The target is a glyoxalase/bleomycin resistance/dioxygenase family protein from Pseudomonas aeruginosa.

Target sequence: MHASGMVLYVADLEKMARFYGQAFDLAISAGDHEHRVLCGEAFELVLLVTPAAQRAQATGQGARRGNCAIKPVFFVADLALLRRRLATLGGSLAPPEQAWSFAGHQVCDAIDPEGNVLQLRMPLRD

Starting nanobody (VHH), numbered sequentially along the chain: QVQLQESGGGLVQAGGSLRLSCAASGNISSTSSRGWYRQAPGKEREFVAAIYSDGDTDYADSVKGRFTISRDNAKNTVYLQMNSLKPEDTAVYYCASVNGKYWGQGTQVTVSS

Computed backbone of the complex, before any changes:
């Protein structure tokens, strides 16, 4: 059932749940006003509101967090589509010239609405 | 296991209309995001339209204003209404989940002048 999961501490539960759920088609399976559980086929993401995350947004809000030791990876069908979609969801995907190849995929970094860096991977065709 | 099945393709005169359907079966939410792609002979597959779980839509510039994507959540079916068809719309049209995990077999649309 689940092969892996992640807990992400957030300041704005609704905005972050909308971003991850809509961008990566993760279904809401549980939650209240302090947390949300988002599920993919073999992956579970728990968003949890914490005072530390709220303080981080108040002082550095929206800035790219380039010094984090962890970078989550999401697989997608179409980087160009996600580039447009992430912008409407309050995040961003780096320009195409910053994409690179890795393990049979075109790869590009994205930033979620609270500045966390993640990596999107699209399978290379042919 | 999830399956996406396209239908509604065919031969149509330029200026005409077609409606494509994409029925989903298996363990996939009826509100999950879906999209349409197309591939003409000798060309790369290109994005056509998407409908997201919150109801937002997205269209390629080449089809905006002519094509409309919609869904019927009770039937777990997504539609592509194609109006004012042009010969350059001739292609195999594929239904897909937006995350790229599921793809249909494709349905041929041929627009004659």
């Amino acid at each position: 059932m689940h092969a892996s999961g992640m807990v992400l501490y957030v300041a704005d539960l609704e905005k972050m749940a909308r971003f991850y759920g809509q961008a990566f088609d993760l279904a809401i399976s549980a939650g209240d006003h302090e947390h949300r559980v988002l599920c993919g086929e073999a992956f579970e993401l728990v968003l949890l509101v914490t005072p530390a995350a709220q303080r981080a947004q108040a002082t550095g809000q929206g800035a790219r967090r380039g010094n984090c030791a962890i970078k989550p990876v999401f697989f997608v069908a179409d980087l160009a589509l996600l580039r447009r979609r992430l912008a409407t969801l309050g995040g961003s995907l780096a320009p195409p010239e910053q994409a690179w190849s890795f393990a049979g995929h075109q790869v590009c970094d994205a930033i979620d609405p609270e500045g966390n860096v993640l990596q999107l991977r699209m399978p290379l065709r042919d | 296991q999830v399956q996406l099945q396209e239908s509604g393709g065919g031969l149509v005169q330029a200026g005409g209309s077609l409606r494509l359907s994409c029925a989903a079966s298996g363990n996939i939410s009826s509100t999950s995001s879906r999209g349409w792609y197309r591939q003409a002979p000798g060309k790369e597959r290109e994005f056509v339209a998407a409908i997201y779980s919150d109801g937002d839509t997205d269209y390629a510039d080449s089809v905006k204003g002519r094509f409309t994507i919609s869904r019927d959540n009770a039937k777990n079916t997504v539609y592509l209404q194609m109006n004012s068809l042009k010969p350059e719309d001739t292609a195999v049209y594929y239904c897909a989940s937006v995350n790229g995990k599921y793809w249909g077999q494709g349905t041929q649309v041929t627009v004659s002048s």

All structures and outcomes here are computed predictions that have not been checked by measurement.

Mutant: S33H; predicted classification: affinity-neutral. In CDR1, the binder's Ser33 hydrogen-bonds to target Asp25, a loop residue, through both backbone and side chain. Histidine keeps these bonds, adds one to the backbone of target Gln22 and rests against both residues. The extra contact brings no net gain, and serine stays.

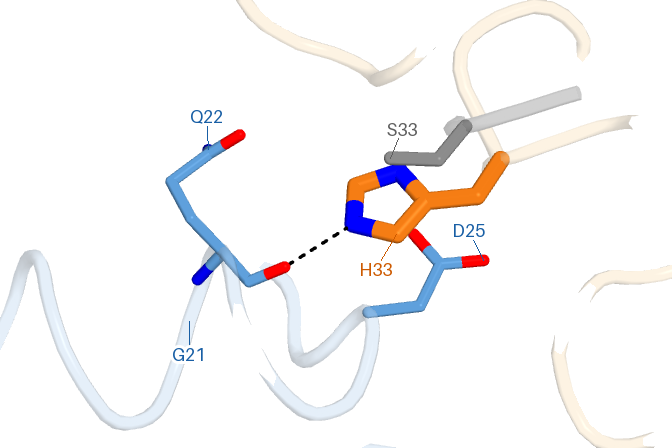
S33H beside target Gly21, Gln22 and Asp25, with the old side chain gray, the new one orange and target residues blue. Only one of the repeated predictions is pictured each time, with dashes for its possible hydrogen bonds; the discussion ignores those that don't recur across predictions.

The K101Q variant looks, in the model, like neither a better nor a worse binder than the running best. Lys101 in the binder's CDR3 lies against target Glu41 and forms a salt bridge with it, whereas glutamine offers a hydrogen bond. A neutral polar partner apparently serves this glutamate about as well as a charged one. Lysine is retained.

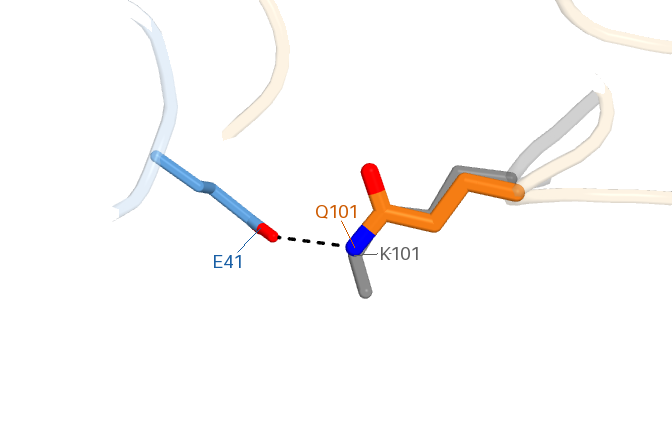
K101Q with target Glu41.

The binder is changed by Y52F. What follows for predicted binding is a large enhancement. Tyr52 in the binder's CDR2 leans on target Arg85, and phenylalanine keeps that contact while also reaching Leu81 on the same target helix. Removing the hydroxyl probably lets the ring settle against the leucine without burying a polar group. Y52F is carried forward into the running best.

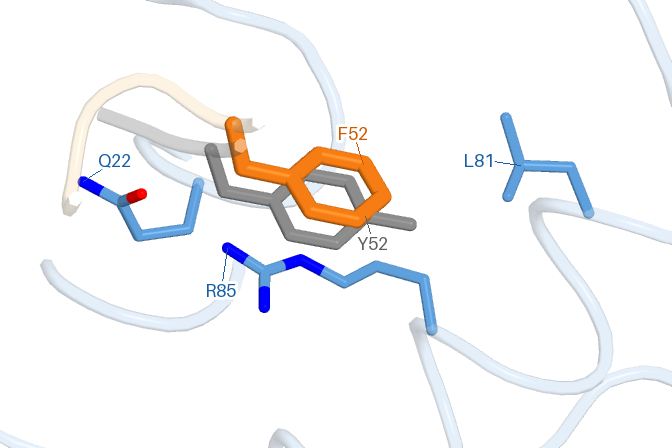
Y52F with target Gln22, Leu81 and Arg85.

So here's the deal with the S33K variant: it is predicted to bind the target far worse. Lysine might seem a natural partner for target Asp25, but the model finds no reliable placement for this binder, so there are no new contacts to interpret. The long side chain may be unable to reproduce serine's short-range hydrogen bond. The substitution is dropped.

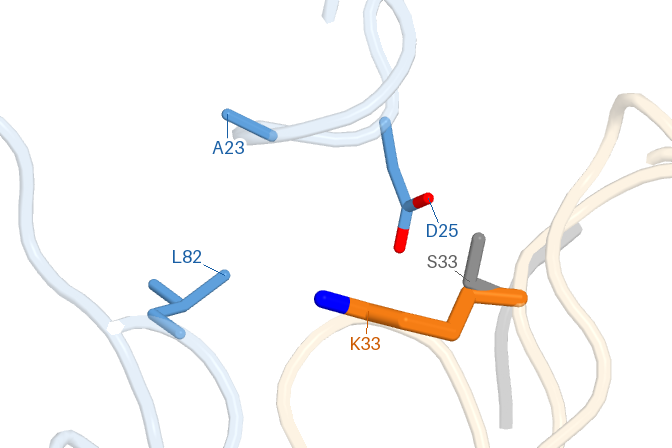
S33K with target Ala23, Asp25 and Leu82.

Mutant: G100Q; predicted classification: affinity-reducing. Gly100 in the binder's CDR3 only grazes target Val76 and Ala77. Glutamine makes fuller contact with Ala77, but the binder shifts: its Ser33 loses the hydrogen bonds to target Asp25, and its Tyr37 comes away from target Asp78. Making room for a side chain here seems to cost better contacts elsewhere, so glycine stays.

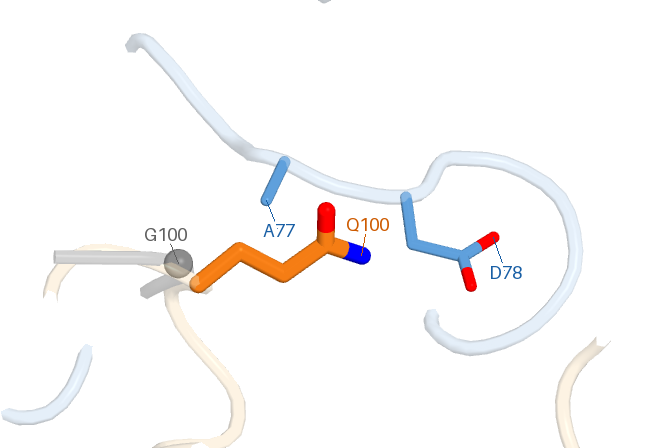
G100Q with target Ala77 and Asp78, the old binder laid onto the new pose.

The S33N variant looks like a worse binder than the running best in the prediction. Asparagine keeps the backbone hydrogen bond to target Asp25, rests against that residue and bonds to the backbone of target Gln22. Binder Val98 also gains contact with target Leu81. However, the side-chain hydrogen bond to Asp25, which serine and histidine both make, is gone, and that loss may outweigh the gains. The running best is unchanged.

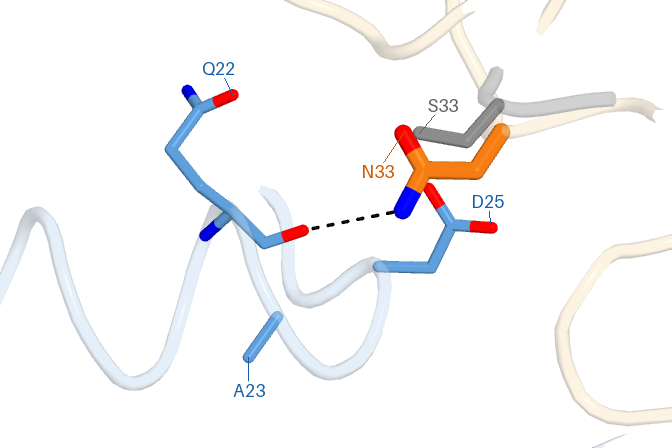
S33N with target Gln22, Ala23 and Asp25.

The binder is changed by F52S, and the expected result for binding is severe impairment. Serine removes the ring that lies across target Leu81 and Arg85, and no dependable bound arrangement emerges. Together with Y52F, this suggests that the position needs a broad nonpolar surface against the helix. The binder keeps Phe52.

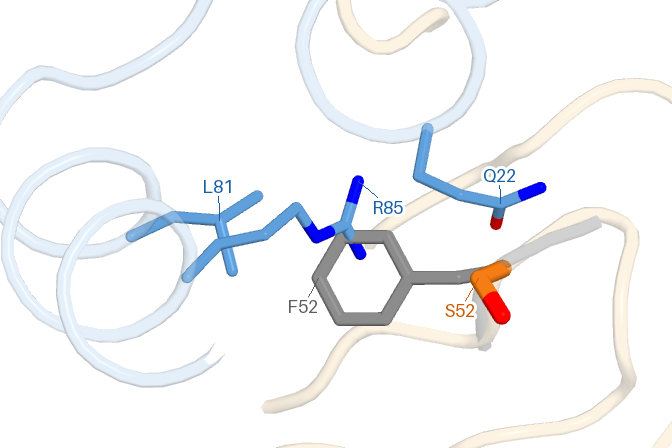
F52S with target Gln22, Leu81 and Arg85.

Here's the deal with the S53M variant: it is predicted to bind the target better. Ser53 in the binder's CDR2 hydrogen-bonds to target Gln22. Methionine gives up that bond and lies along both Gln22 and target Asp25, while binder Asp54 loses a salt bridge to target Arg18. The longer, flexible side chain plausibly covers enough surface to repay these losses. S53M joins Y52F in the running best.

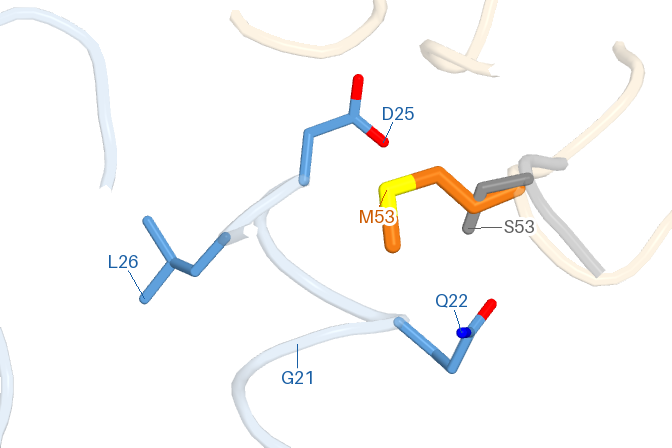
S53M with target Gly21, Gln22, Asp25 and Leu26.

Mutant: D58S; computed classification: affinity-reducing. Asp58 in the binder's CDR2 sits against target Leu81 and forms a salt bridge with target Arg84. Serine, shorter and uncharged, hardly reaches either. The result is consistent with this arginine-bearing helix favoring an acidic partner, and aspartate is retained.

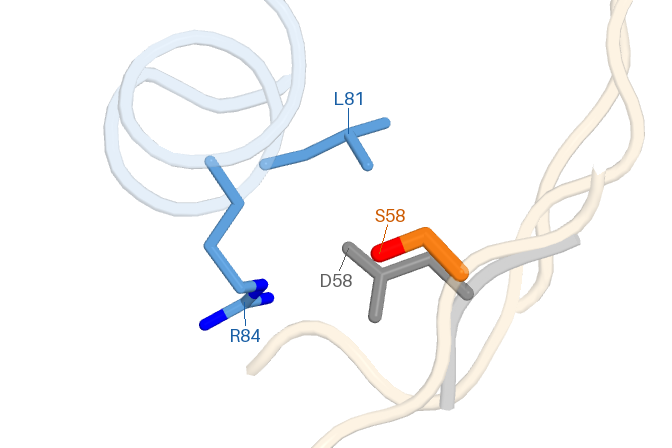
D58S with target Leu81 and Arg84.

As modelled, the M53Y variant looks like a much worse binder than the running best. Tyrosine contacts target Gly21 and Gln22 and gives up methionine's contact with target Asp25. Nearby, binder Ser33 settles against Asp25, binder Phe52 meets Gln22, and binder Asp54 bonds to Gln22 through its side chain instead of its backbone. Binder Ala50 and Phe52 both lose contact with target Leu81. The rigid ring seems to fit only at the expense of that hydrophobic patch, and methionine stays.

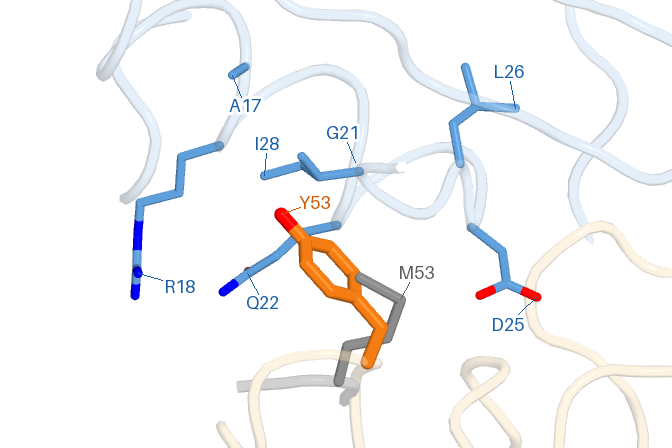
M53Y with nearby target residues, including Arg18, Gly21, Gln22 and Asp25.

The binder is changed by V98T, with no net effect on predicted binding. Val98 in the binder's CDR3 makes a backbone-to-backbone hydrogen bond with target Ala77, and threonine does the same. The side chains have similar branched shapes and the bond uses neither, which probably explains the tolerance. Valine is kept.

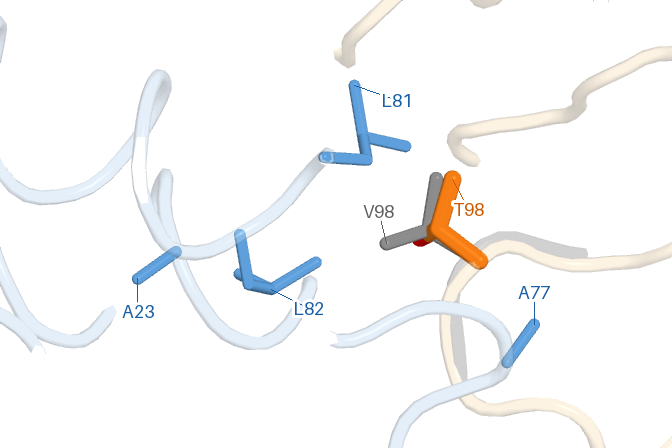
V98T with target Ala23, Ala77, Leu81 and Leu82.

So here's the deal with the S33T variant: it is expected to bind the target better. Threonine preserves serine's backbone and side-chain hydrogen bonds to target Asp25. Elsewhere, binder Tyr37 gains a hydrogen bond to target Asp78 and binder Val98 comes against Asp25, although binder Met53 leaves target Gln22. The added methyl group may steady the local structure while leaving the hydroxyl in place. The running best now carries S33T, Y52F and S53M.

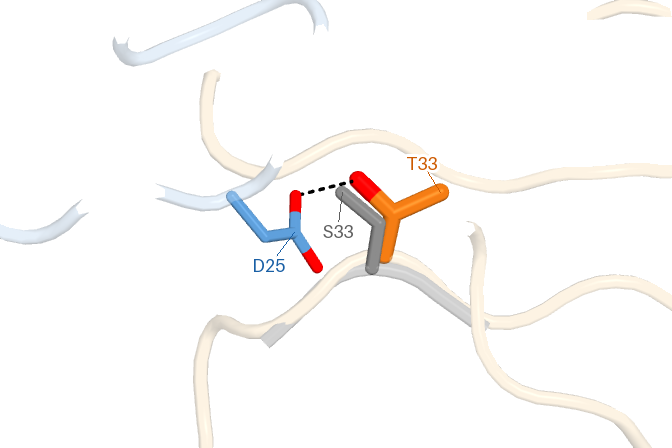
S33T with target Asp25.

Mutant: D54H; predicted classification: strongly affinity-reducing. In the running best, CDR2 residue Asp54 once again forms a salt bridge with target Arg18, as well as with target Arg85. It also touches target Gln22 and hydrogen-bonds to it through the binder backbone. Histidine merely rests on Gln22, and a new contact between binder Arg45 and target Arg125 does not compensate. A site between arginines appears to need negative charge, so aspartate stays.

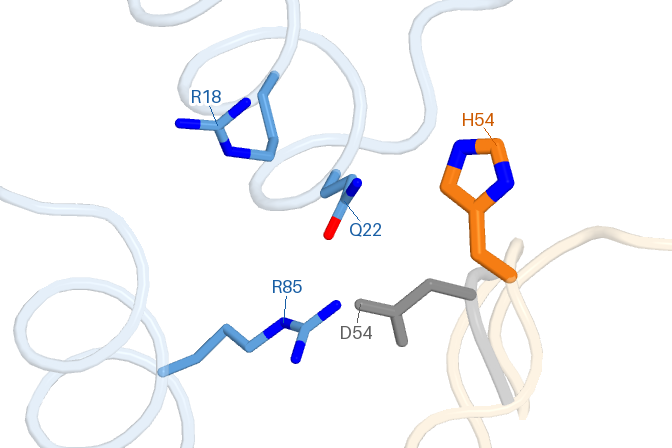
D54H with target Arg18, Gln22 and Arg85.

The S97D variant looks, by prediction, like a worse binder than the running best. At this CDR3 position, serine and aspartate alike only brush target Ala77. Other binder residues gain contacts: Tyr37 with target Ala77, Val98 with target Phe24, and Asn99 through a hydrogen bond to the backbone of target Phe75. Tyr37, however, loses its hydrogen bond to target Asp78, which may contribute to an indirect penalty. The substitution is not kept.

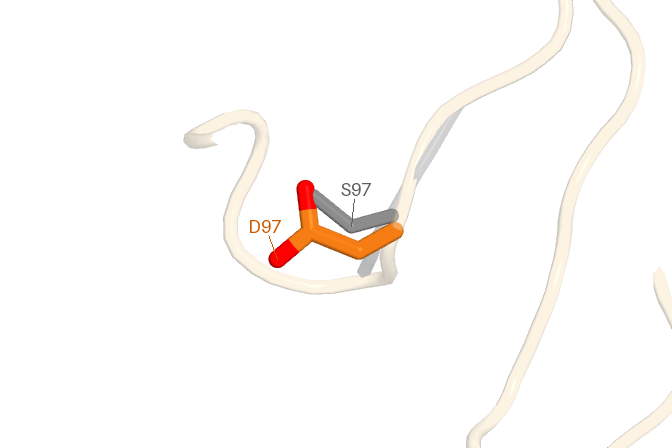
S97D, with no target residue close enough to be drawn.

The binder is changed by S97G. What follows for computed binding is a large impairment. Serine's faint touch on target Ala77 gives way to no persistent contact, too small a difference to explain the result. Since aspartate also does worse, binder Ser97 may help shape CDR3, which glycine would leave more flexible. Serine remains.

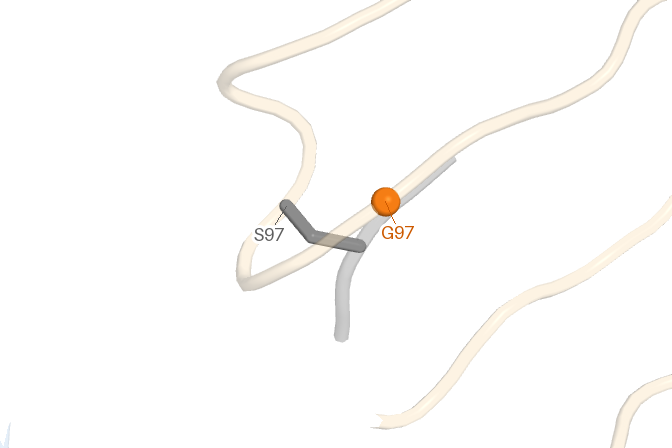
S97G, with no target residue near enough to appear.

Here's the deal with the A50L variant: it is predicted to bind the target much worse. Ala50 in the binder's CDR2 sits directly against target Leu81, and with leucine the model cannot place the binder with any certainty. The alanine methyl probably fills the available space already, so a larger side chain would crowd even a hydrophobic partner. Alanine stays.

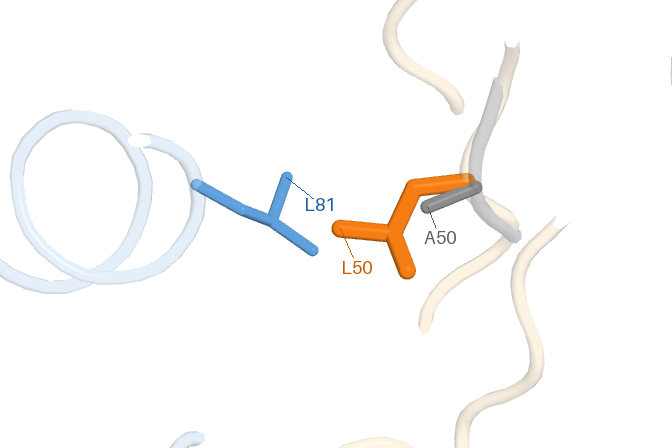
A50L with target Leu81, the variant laid onto the earlier design's pose.

Mutant: M53T; modelled classification: affinity-reducing. Threonine trades methionine's contact with target Asp25 for a hydrogen bond to target Gln22, like that of the original serine. Binder Tyr37 also loses its hydrogen bond to target Asp78. Of the residues tried at this position, only methionine lies against Asp25, which may be why it is favored. It is retained.

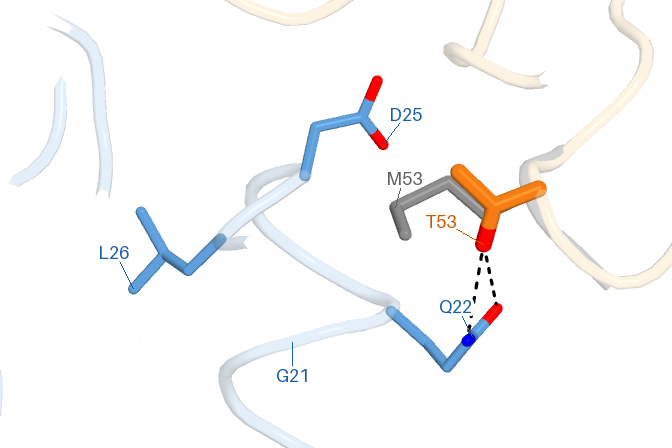
M53T with target Gly21, Gln22, Asp25 and Leu26.

The N99Y variant looks like a far worse binder than the running best in the model. Asn99 in the binder's CDR3 just skims target Phe75, Val76 and Ala77. Tyrosine hydrogen-bonds to the backbone of target Ala23 and Phe24 and presses on both, as well as on target Asp25 and Val76. Meanwhile, binder Val98 exchanges target Asp25 for Leu81, and binder Tyr102 loses its hydrogen bond to target Glu41. The ring may win its contacts by disturbing the rest of CDR3, though the contacts alone do not explain so large a drop. Asparagine stays.

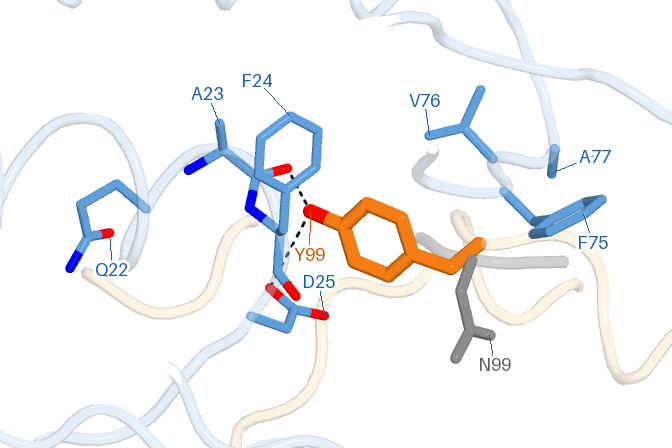
N99Y with nearby target residues, including Ala23, Phe24, Asp25 and Val76.

The best design overall carries S33T, Y52F and S53M. It is predicted to bind far better than the starting nanobody, and its interface is modelled with confidence.

Final sequence: QVQLQESGGGLVQAGGSLRLSCAASGNISSTSTRGWYRQAPGKEREFVAAIFMDGDTDYADSVKGRFTISRDNAKNTVYLQMNSLKPEDTAVYYCASVNGKYWGQGTQVTVSS

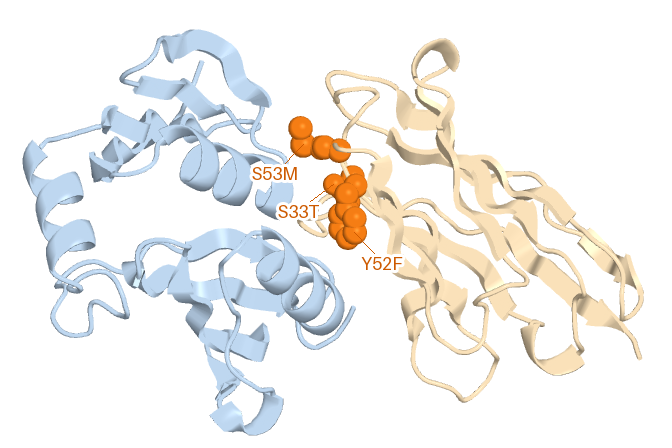
The whole final complex, with the target pale blue, the binder pale orange and the side chains that differ from the start as orange spheres.

Against this target, the predictions favor a close nonpolar fit around its Leu81, bordered by acidic side chains. On the binder, that means phenylalanine at position 52 and a small alanine at 50, alongside framework Phe47. Binder Asp54 pairs with target Arg18 and Arg85, and binder Asp58 with target Arg84, and replacing either weakens predicted binding. Binder Asp56 also pairs with Arg85, though it is untested.

At target Asp25, the predictions favor a hydrogen-bonding side chain at binder position 33, with threonine the best of those tried, and a flexible methionine at 53. Binder Tyr37 holds target Asp78. In CDR3, position 98 bonds through its backbone to target Ala77 and accepts valine or threonine, while position 101 can meet target Glu41 with lysine or glutamine, beside binder Tyr102.

The predictions disfavor extra bulk at binder positions 50, 99 and 100, lysine or asparagine at 33, hydroxyl-bearing side chains at 52 and 53, and aspartate or glycine in place of Ser97. New contacts tend not to pay when they come at the expense of those with target Asp25, Asp78 or Leu81.